# Nanobody variants against a Bacillaceae FeS cluster biogenesis domain-containing protein

Target sequence: MHLTITPEAKVLLDRLNTDNNHYLVLWYDTEGCGCGVNGIPTIRFTNEKDPLDIKVENEVYPILIHKQQATFFAEDMKLDVKGEMFRLSSPEGILNPFISAQSVCVV

Starting nanobody, numbered sequentially: QLQLVESGGGLVQAGGSLRLSCTASGSTSYEGWFRQGPGKEREFVASIVVSNGNTYYADSVKGRFTISRDNAKNTLYLQMNSLKSEDTAVYYCAAVSADEDDKYVWGKGTRVTVSS

A model of the two together, with the target as the first chain:
């Protein structure tokens, strides 16, 4: 599993990481969905590593994903910036076009 | 060219309801509502995946707001219930074009004022 982070996305991540978080985690957020079974792929900062987290390959950040959530993501992914927001995508399509800076910095 | 036009904003008392509309002039793959309060940054409110109808909400509006879509009219809705003064903002619709990769389009916004 690999995530490409564009230079523009790296700049924005560095600007947002004011609390010096060690990890970026790929997160399937079900709390935003009223039904509890559907969610949306997103990203967030964390200093915590769960024992079931696995590494996502990239060259610029330590990236984690919970093993049980990996099925909601793609084997190859890209994180870039559109309209001052992050976009998470794969070769098969966009996973989340509307990742706000607010959602990345949730504590 | 994809364009988005919002309507339905206005003045409403706290506890009241309001429905916003956003009509798209072309095909979209993702649609959403954002808002910007006085002196604040723009924040996410809700989104919908056009192909399957899956929805997502910010915690601050979950249970009070409902995003929906009329595919025949190519119109996005935001039903806002139990309105609070902190919901006062300019509301924007946004979309990702289905015909042009990576093209994001924003409406001009519609103002919602919630009085106590």
């Amino acid at each position: 599993m690999h995530l490409t982070i564009t230079p523009e996305a790296k700049v924005l991540l560095d600007r947002l990481n004011t609390d010096n978080n060690h990890y970026l985690v790929l997160w399937y957020d079900t709390e935003g969905c009223g039904c509890g079974v559907n969610g949306i792929p997103t990203i967030r900062f964390t200093n915590e590593k769960d024992p079931l987290d696995i590494k996502v390959e990239n060259e610029v950040y330590p990236i984690l994903i919970h093993k049980q959530q990996a099925t909601f993501f793609a084997e190859d992914m890209k994180l870039d910036v559109k309209g001052e927001m992050f976009r998470l995508s794969s070769p098969e399509g966009i996973l989340n076009p509307f990742i706000s800076a607010q959602s990345v910095c949730v504590v | 060219q994809l364009q988005l036009v919002e309507s339905g904003g206005g003045l409403v008392q706290a506890g009241g309801s309001l429905r916003l509309s956003c009509t798209a002039s072309g095909s979209t793959s993702y649609e959403g509502w954002f808002r910007q309060g006085p002196g604040k940054e723009r924040e996410f409110v809700a989104s919908i995946v056009v192909s399957n109808g899956n929805t997502y909400y910010a915690d601050s509006v979950k249970g009070r707001f409902t995003i929906s879509r009329d595919n025949a009219k190519n119109t996005l809705y935001l039903q806002m219930n139990s309105l609070k003064s902190e919901d006062t903002a300019v509301y924007y619709c946004a979309a990702v074009s289905a015909d042009e990769d990576d093209k994001y389009v924003w409406g001009k916004g519609t103002r919602v004022t919630v009085s106590s």

All structures and binding effects are model predictions, and experiments might show otherwise.

## Tyrosine 30 to leucine, threonine 55 to phenylalanine

Swapping binder tyrosine 30 to leucine and threonine 55 to phenylalanine is predicted to weaken binding greatly, so the starting design remains the incumbent. Tyr30 hydrogen-bonds to the backbone of target Ile94 and lies against Ile94, Pro97 and Phe98, while Thr55 only grazes target Cys33. The variant has no reliable pose. Leucine cannot make that bond, but either swap could be responsible.

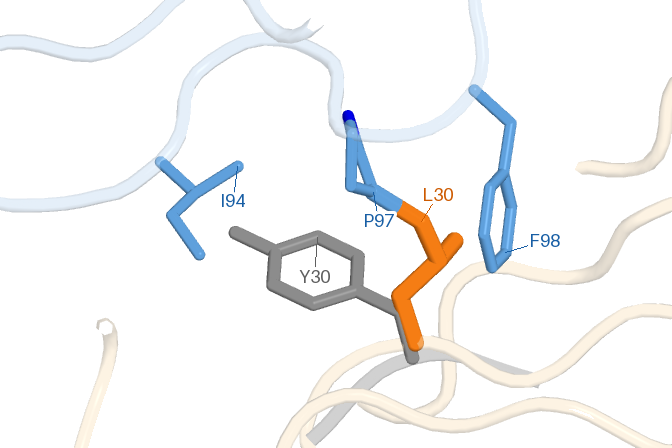
Tyrosine 30 (gray) to leucine (orange), with target Ile94, Pro97 and Phe98 in blue. Here and below, any dashes link polar atoms that lie close in one sampled model; only those that persist from model to model count as bonds in the text.

## Alanine 94 to isoleucine

Predicted affinity rises on changing binder alanine 94 to isoleucine, and the swap is kept. Alanine scarcely reaches target Phe98, whereas isoleucine packs against it, probably burying more of this hydrophobic loop residue. Elsewhere, binder Asp101 gains a backbone hydrogen bond to target Arg87, and binder Tyr57 loses one with target Gly32.

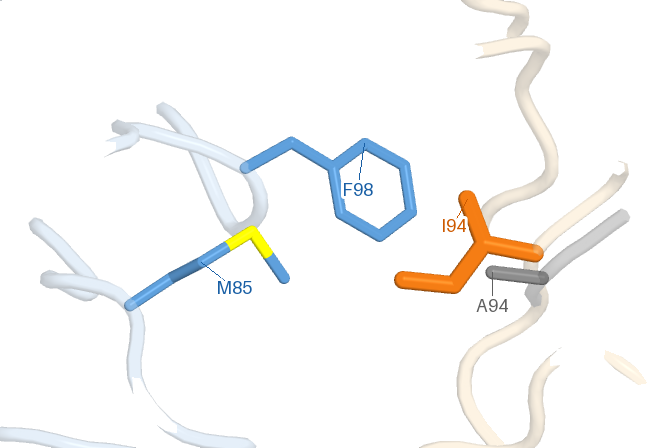
Alanine 94 to isoleucine, with target Met85 and Phe98.

## Glycine 32 to phenylalanine

The variant taking binder glycine 32 to phenylalanine scores far below the incumbent. Gly32 makes only marginal contact with target Phe98. The variant cannot be placed with confidence, possibly because a large ring takes up space that Phe98 needs.

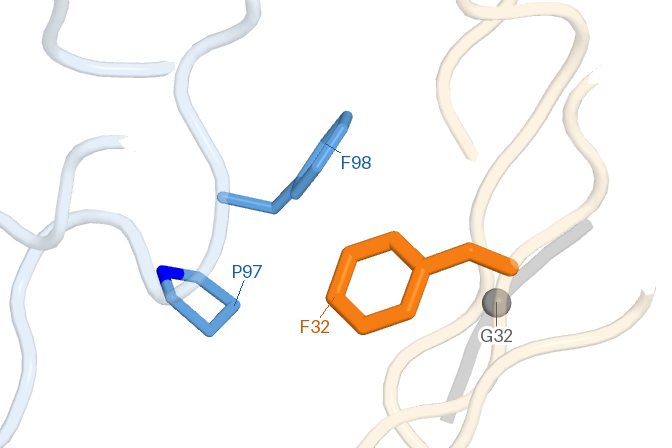
Glycine 32 to phenylalanine, with target Pro97 and Phe98.

## Glutamate 31 to phenylalanine, tyrosine 104 to aspartate

Predicted affinity falls sharply on swapping binder glutamate 31 to phenylalanine and tyrosine 104 to aspartate. Glu31 only brushes target Phe98, but Tyr104 rests against target Lys82, Met85, Pro97 and Phe98 and hydrogen-bonds to the Pro97 backbone. No dependable pose emerges. A short carboxylate probably suits this largely nonpolar patch poorly, though the two effects cannot be separated.

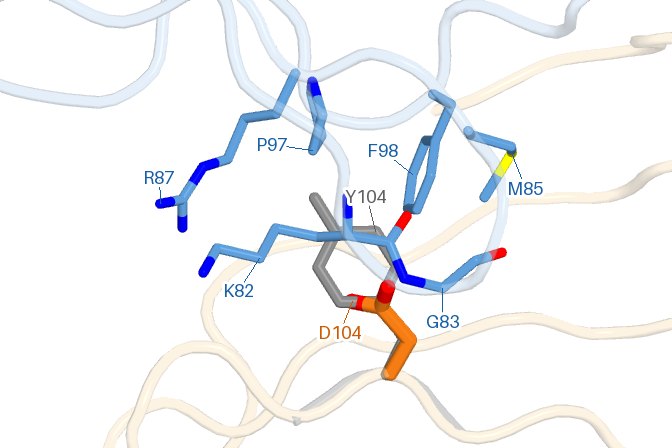
Tyrosine 104 to aspartate, overlaid on the earlier pose, with target Lys82, Met85, Pro97 and Phe98.

## Tyrosine 30 to glycine, glycine 32 to threonine

Changing tyrosine 30 to glycine and glycine 32 to threonine gives a nanobody expected to be a much weaker binder. Its placement is uncertain. The first swap removes the ring covering target Ile94, Pro97 and Phe98, and the second adds a branched side chain beside Phe98. Lost packing, crowding or both may be at work.

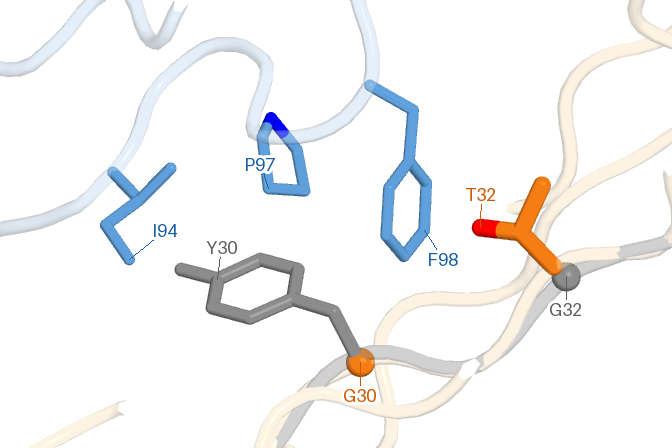
Tyrosine 30 to glycine and glycine 32 to threonine, overlaid on the earlier pose, with target Ile94, Pro97 and Phe98.

## Glycine 32 to arginine, tyrosine 56 to arginine

This trial swaps binder glycine 32 to arginine and tyrosine 56 to arginine, and scores far below the incumbent. Tyr56 had covered target Gly39 and Ile40, a loop surface that may favor a ring over a charge, and the variant finds no convincing pose. All three replacements of binder Gly32 fare poorly, suggesting limited room, although only phenylalanine is tested alone.

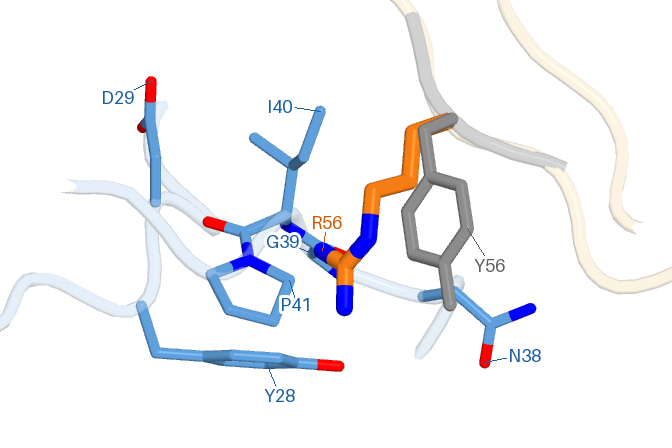
Tyrosine 56 to arginine, overlaid on the earlier pose, with target Asn38, Gly39 and Ile40.

## Tyrosine 30 to arginine

Swapping binder tyrosine 30 to arginine is predicted to strengthen binding, and this variant becomes the incumbent. Arginine packs less on target Ile94 but keeps the hydrogen bond to its backbone and the contacts with Pro97 and Phe98. Unlike leucine or glycine, it combines reach with a side-chain donor, which may explain its fit.

Binder Phe44 and Asp59 now meet target Val37 and Gly32, respectively, and binder Lys62 hydrogen-bonds to target Asn38. Asp59 also escapes the like charge of target Glu31, while binder Val96 loses contact with target Pro97.

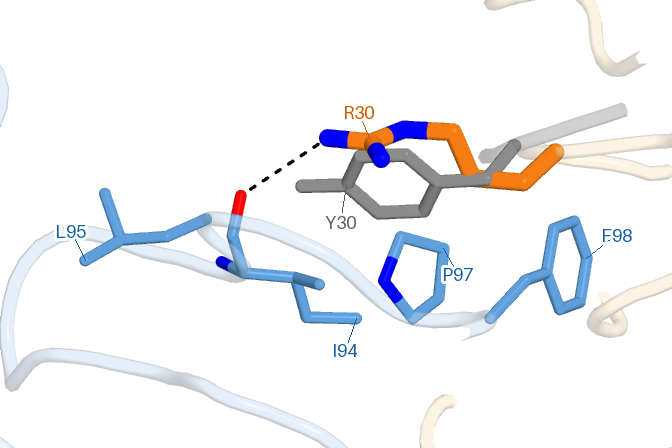
Tyrosine 30 to arginine, with target Ile94, Leu95, Pro97 and Phe98.

## Glutamate 31 to arginine

Predicted affinity falls with the swap of binder glutamate 31 to arginine. Both side chains merely skim target Phe98, so local contacts do not explain the result. Farther away, binder Asn54 and Tyr57 gain hydrogen bonds to target Asn38 and Gly32, while binder Phe44 and Asp59 lose their packing against target Val37 and Gly32.

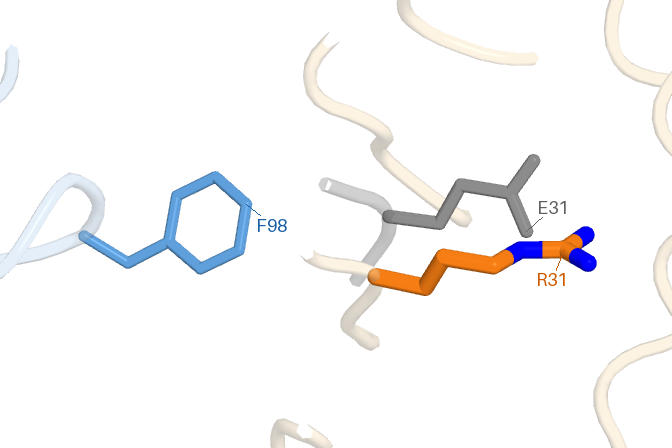
Glutamate 31 to arginine, with target Phe98.

## Lysine 103 to leucine, tyrosine 104 to threonine

Together, binder lysine 103 to leucine and tyrosine 104 to threonine are predicted to weaken binding severely. Lys103 has no lasting target contact, whereas Tyr104 spans target Lys82, Gly83, Met85, Pro97 and Phe98. The variant's pose is unresolved. Threonine has a hydroxyl but is probably too short to bridge this patch, and the leucine may also contribute.

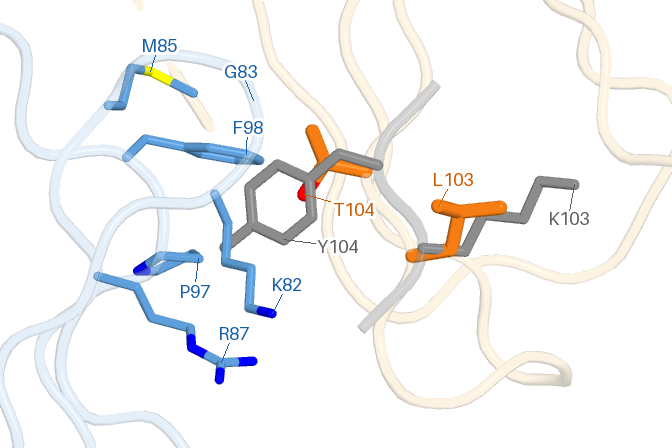
Lysine 103 to leucine and tyrosine 104 to threonine, overlaid on the earlier pose, with target Lys82, Met85 and Pro97.

## Tyrosine 56 to alanine, tyrosine 104 to phenylalanine

The nanobody carrying tyrosine 56 to alanine and tyrosine 104 to phenylalanine is expected to be a far weaker binder. It has no trustworthy pose. Alanine removes the ring lying on target Gly39 and Ile40, and phenylalanine lacks the hydroxyl that bonds to the backbone of target Pro97. Either loss could account for the drop.

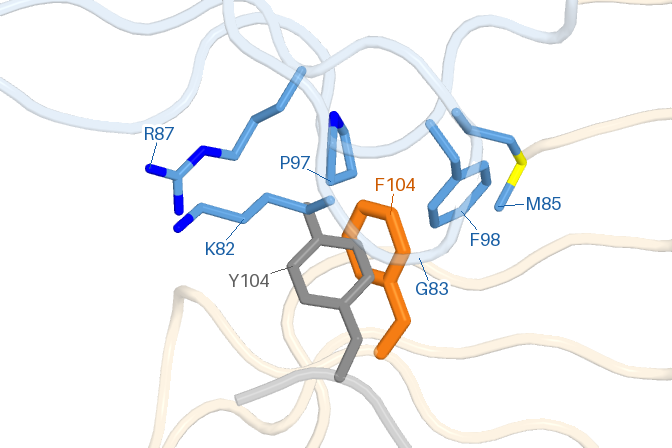
Tyrosine 104 to phenylalanine, with target Lys82, Met85, Pro97 and Phe98.

## Serine 47 to tyrosine, tyrosine 104 to glutamine

Predicted affinity falls steeply after swapping binder serine 47 to tyrosine and tyrosine 104 to glutamine. Both original residues touch target Phe98, and the new complex cannot be modelled confidently. Tyrosine may be too bulky at 47, while glutamine can donate a hydrogen bond but offers no aromatic face.

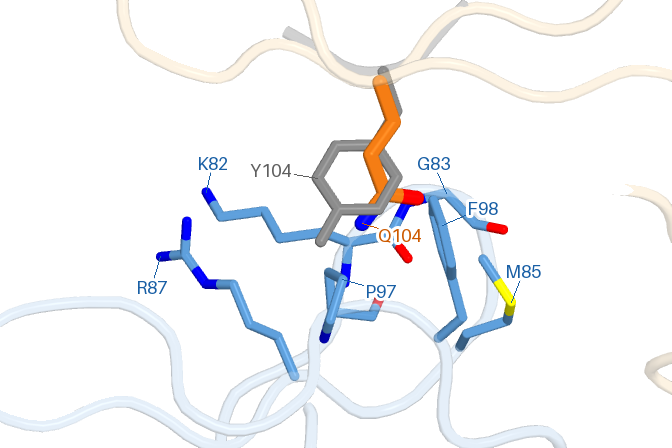
Tyrosine 104 to glutamine, overlaid on the earlier pose, with target Met85, Pro97 and Phe98.

## Glutamate 31 to methionine, tyrosine 104 to glutamate

Pairing binder glutamate 31 to methionine with tyrosine 104 to glutamate scores far below the incumbent. No clear pose is found. Although target Lys82 and Arg87 are nearby, a negative charge at 104 seems unable to replace the ring's packing. The share of the peripheral swap at 31 is unknown.

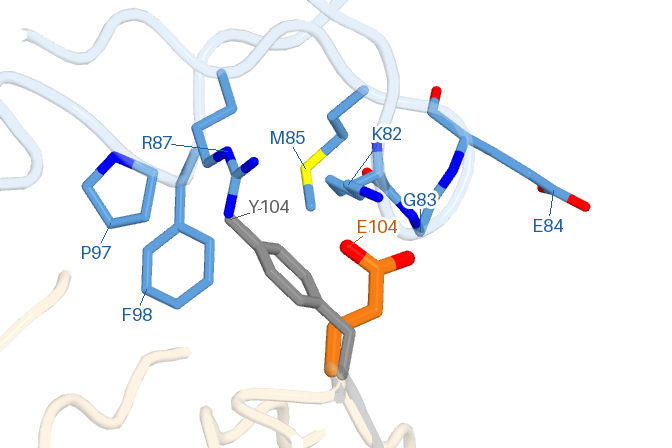
Tyrosine 104 to glutamate, overlaid on the earlier pose, with target Lys82, Glu84, Met85 and Arg87.

## Serine 47 to tyrosine, tyrosine 104 to leucine

A much weaker binder is expected when the nanobody takes serine 47 to tyrosine and tyrosine 104 to leucine. Its position on the target is again uncertain. Leucine is hydrophobic but lacks the flat ring and the hydrogen bond to target Pro97. Crowding of target Phe98 by binder Tyr47 is also plausible.

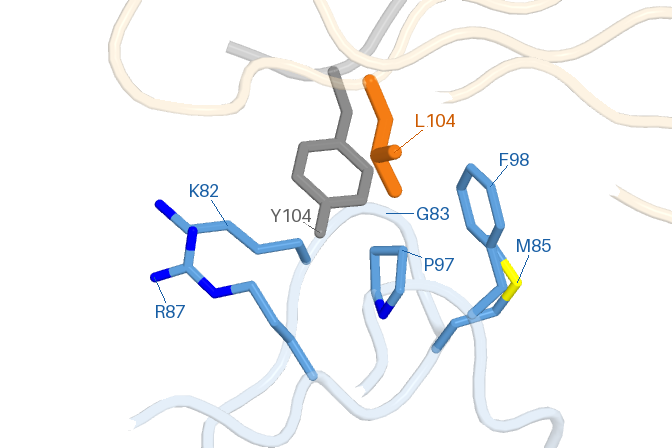
Tyrosine 104 to leucine, with target Met85, Pro97 and Phe98.

## Serine 97 to aspartate, aspartate 101 to glutamate

The variant with binder serine 97 to aspartate and aspartate 101 to glutamate scores above the incumbent and replaces it. Position 97 makes no stable contact before or after. Asp101 hardly touches target Arg87 in the incumbent, whereas Glu101 makes a backbone hydrogen bond to it and packs against target Ile94. The extra methylene may supply useful reach, though neither swap is isolated. Binder Lys62 loses its bond to target Asn38.

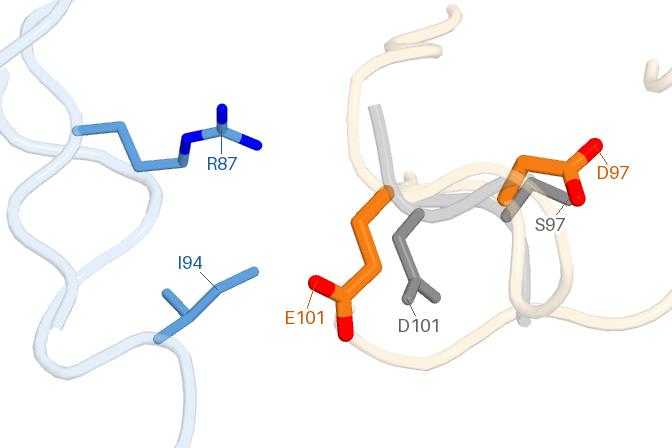
Serine 97 to aspartate and aspartate 101 to glutamate, with target Arg87 and Ile94.

## Tyrosine 104 to tryptophan

On its own, binder tyrosine 104 to tryptophan is predicted to weaken binding greatly. No reliable pose remains, so an aromatic ring is not sufficient. The larger indole probably cannot fit among target Lys82, Met85 and Phe98 while also bonding to the Pro97 backbone.

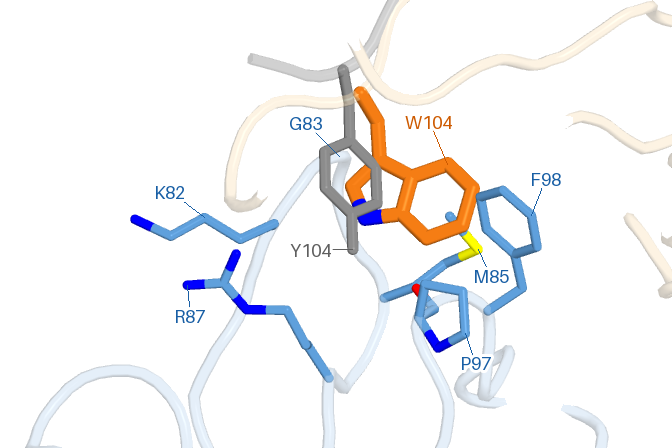
Tyrosine 104 to tryptophan, overlaid on the earlier pose, with target Lys82, Met85, Pro97 and Phe98.

## Isoleucine 94 to alanine

Returning binder isoleucine 94 to alanine makes predicted affinity fall sharply. The swap removes bulk that packed against target Phe98 and leaves the pose undefined, supporting a role for hydrophobic filling here. The starting design has a defined pose with alanine, so the cost apparently depends on the surrounding sequence.

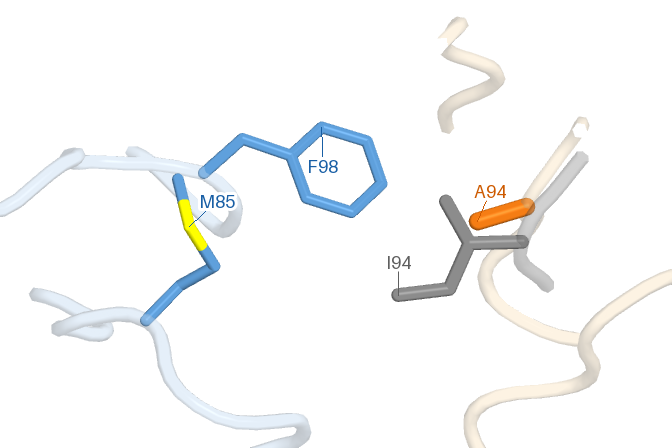
Isoleucine 94 to alanine, with target Met85 and Phe98.

## Serine 47 to glycine, glutamate 100 to aspartate

Predicted affinity rises with binder serine 47 to glycine and glutamate 100 to aspartate, and both swaps are kept. Gly47 gives up serine's contact with target Phe98, and neither residue at 100 engages the target steadily, so direct contacts do not explain the gain. Binder Tyr57, Asp59 and Lys62 all gain hydrogen bonds to target Asn38, while binder Arg30 packs less on target Ile94. The target loop may settle differently in response to either swap.

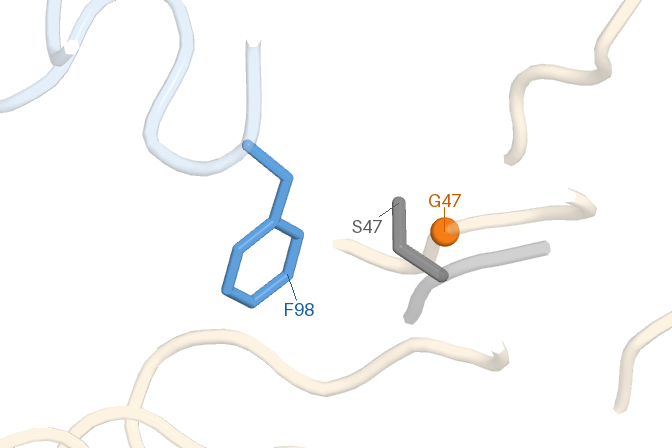
Serine 47 to glycine, with target Phe98.

## The resulting design and the target's preferences

The last incumbent is the best overall and is expected to be a far stronger binder than the start. It carries Arg30, Gly47, Ile94, Asp97, Asp100 and Glu101.

Final sequence: QLQLVESGGGLVQAGGSLRLSCTASGSTSREGWFRQGPGKEREFVAGIVVSNGNTYYADSVKGRFTISRDNAKNTLYLQMNSLKSEDTAVYYCIAVDADDEDKYVWGKGTRVTVSS

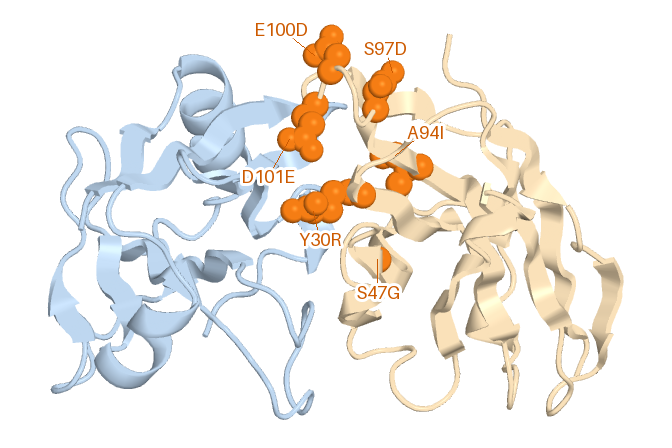
The final complex, with the target pale blue, the binder pale orange and side chains that differ from the start as orange spheres.

The predictions favor a binder that surrounds target Phe98 with nonpolar surface, supplied here by binder Phe34, Phe44, Ile94, Val96 and Tyr104. Position 104 prefers tyrosine, which offers both a ring and a hydroxyl for the backbone of target Pro97. Position 30 favors a long hydrogen-bond donor, with arginine ahead of tyrosine.

Around this core, binder Asp102 forms salt bridges with target Lys82 and Arg87, and binder Glu101 reaches target Arg87 and Ile94. Binder Tyr56 covers target Gly39 and Ile40, while binder Tyr57, Asp59 and Lys62 hydrogen-bond to target Asn38.

The predictions argue against replacing binder Tyr104, shrinking binder Ile94 to alanine, placing arginine at 31 or adding bulk at 32. Less certainly, because the evidence comes from paired swaps, they favor keeping position 47 small and position 56 aromatic.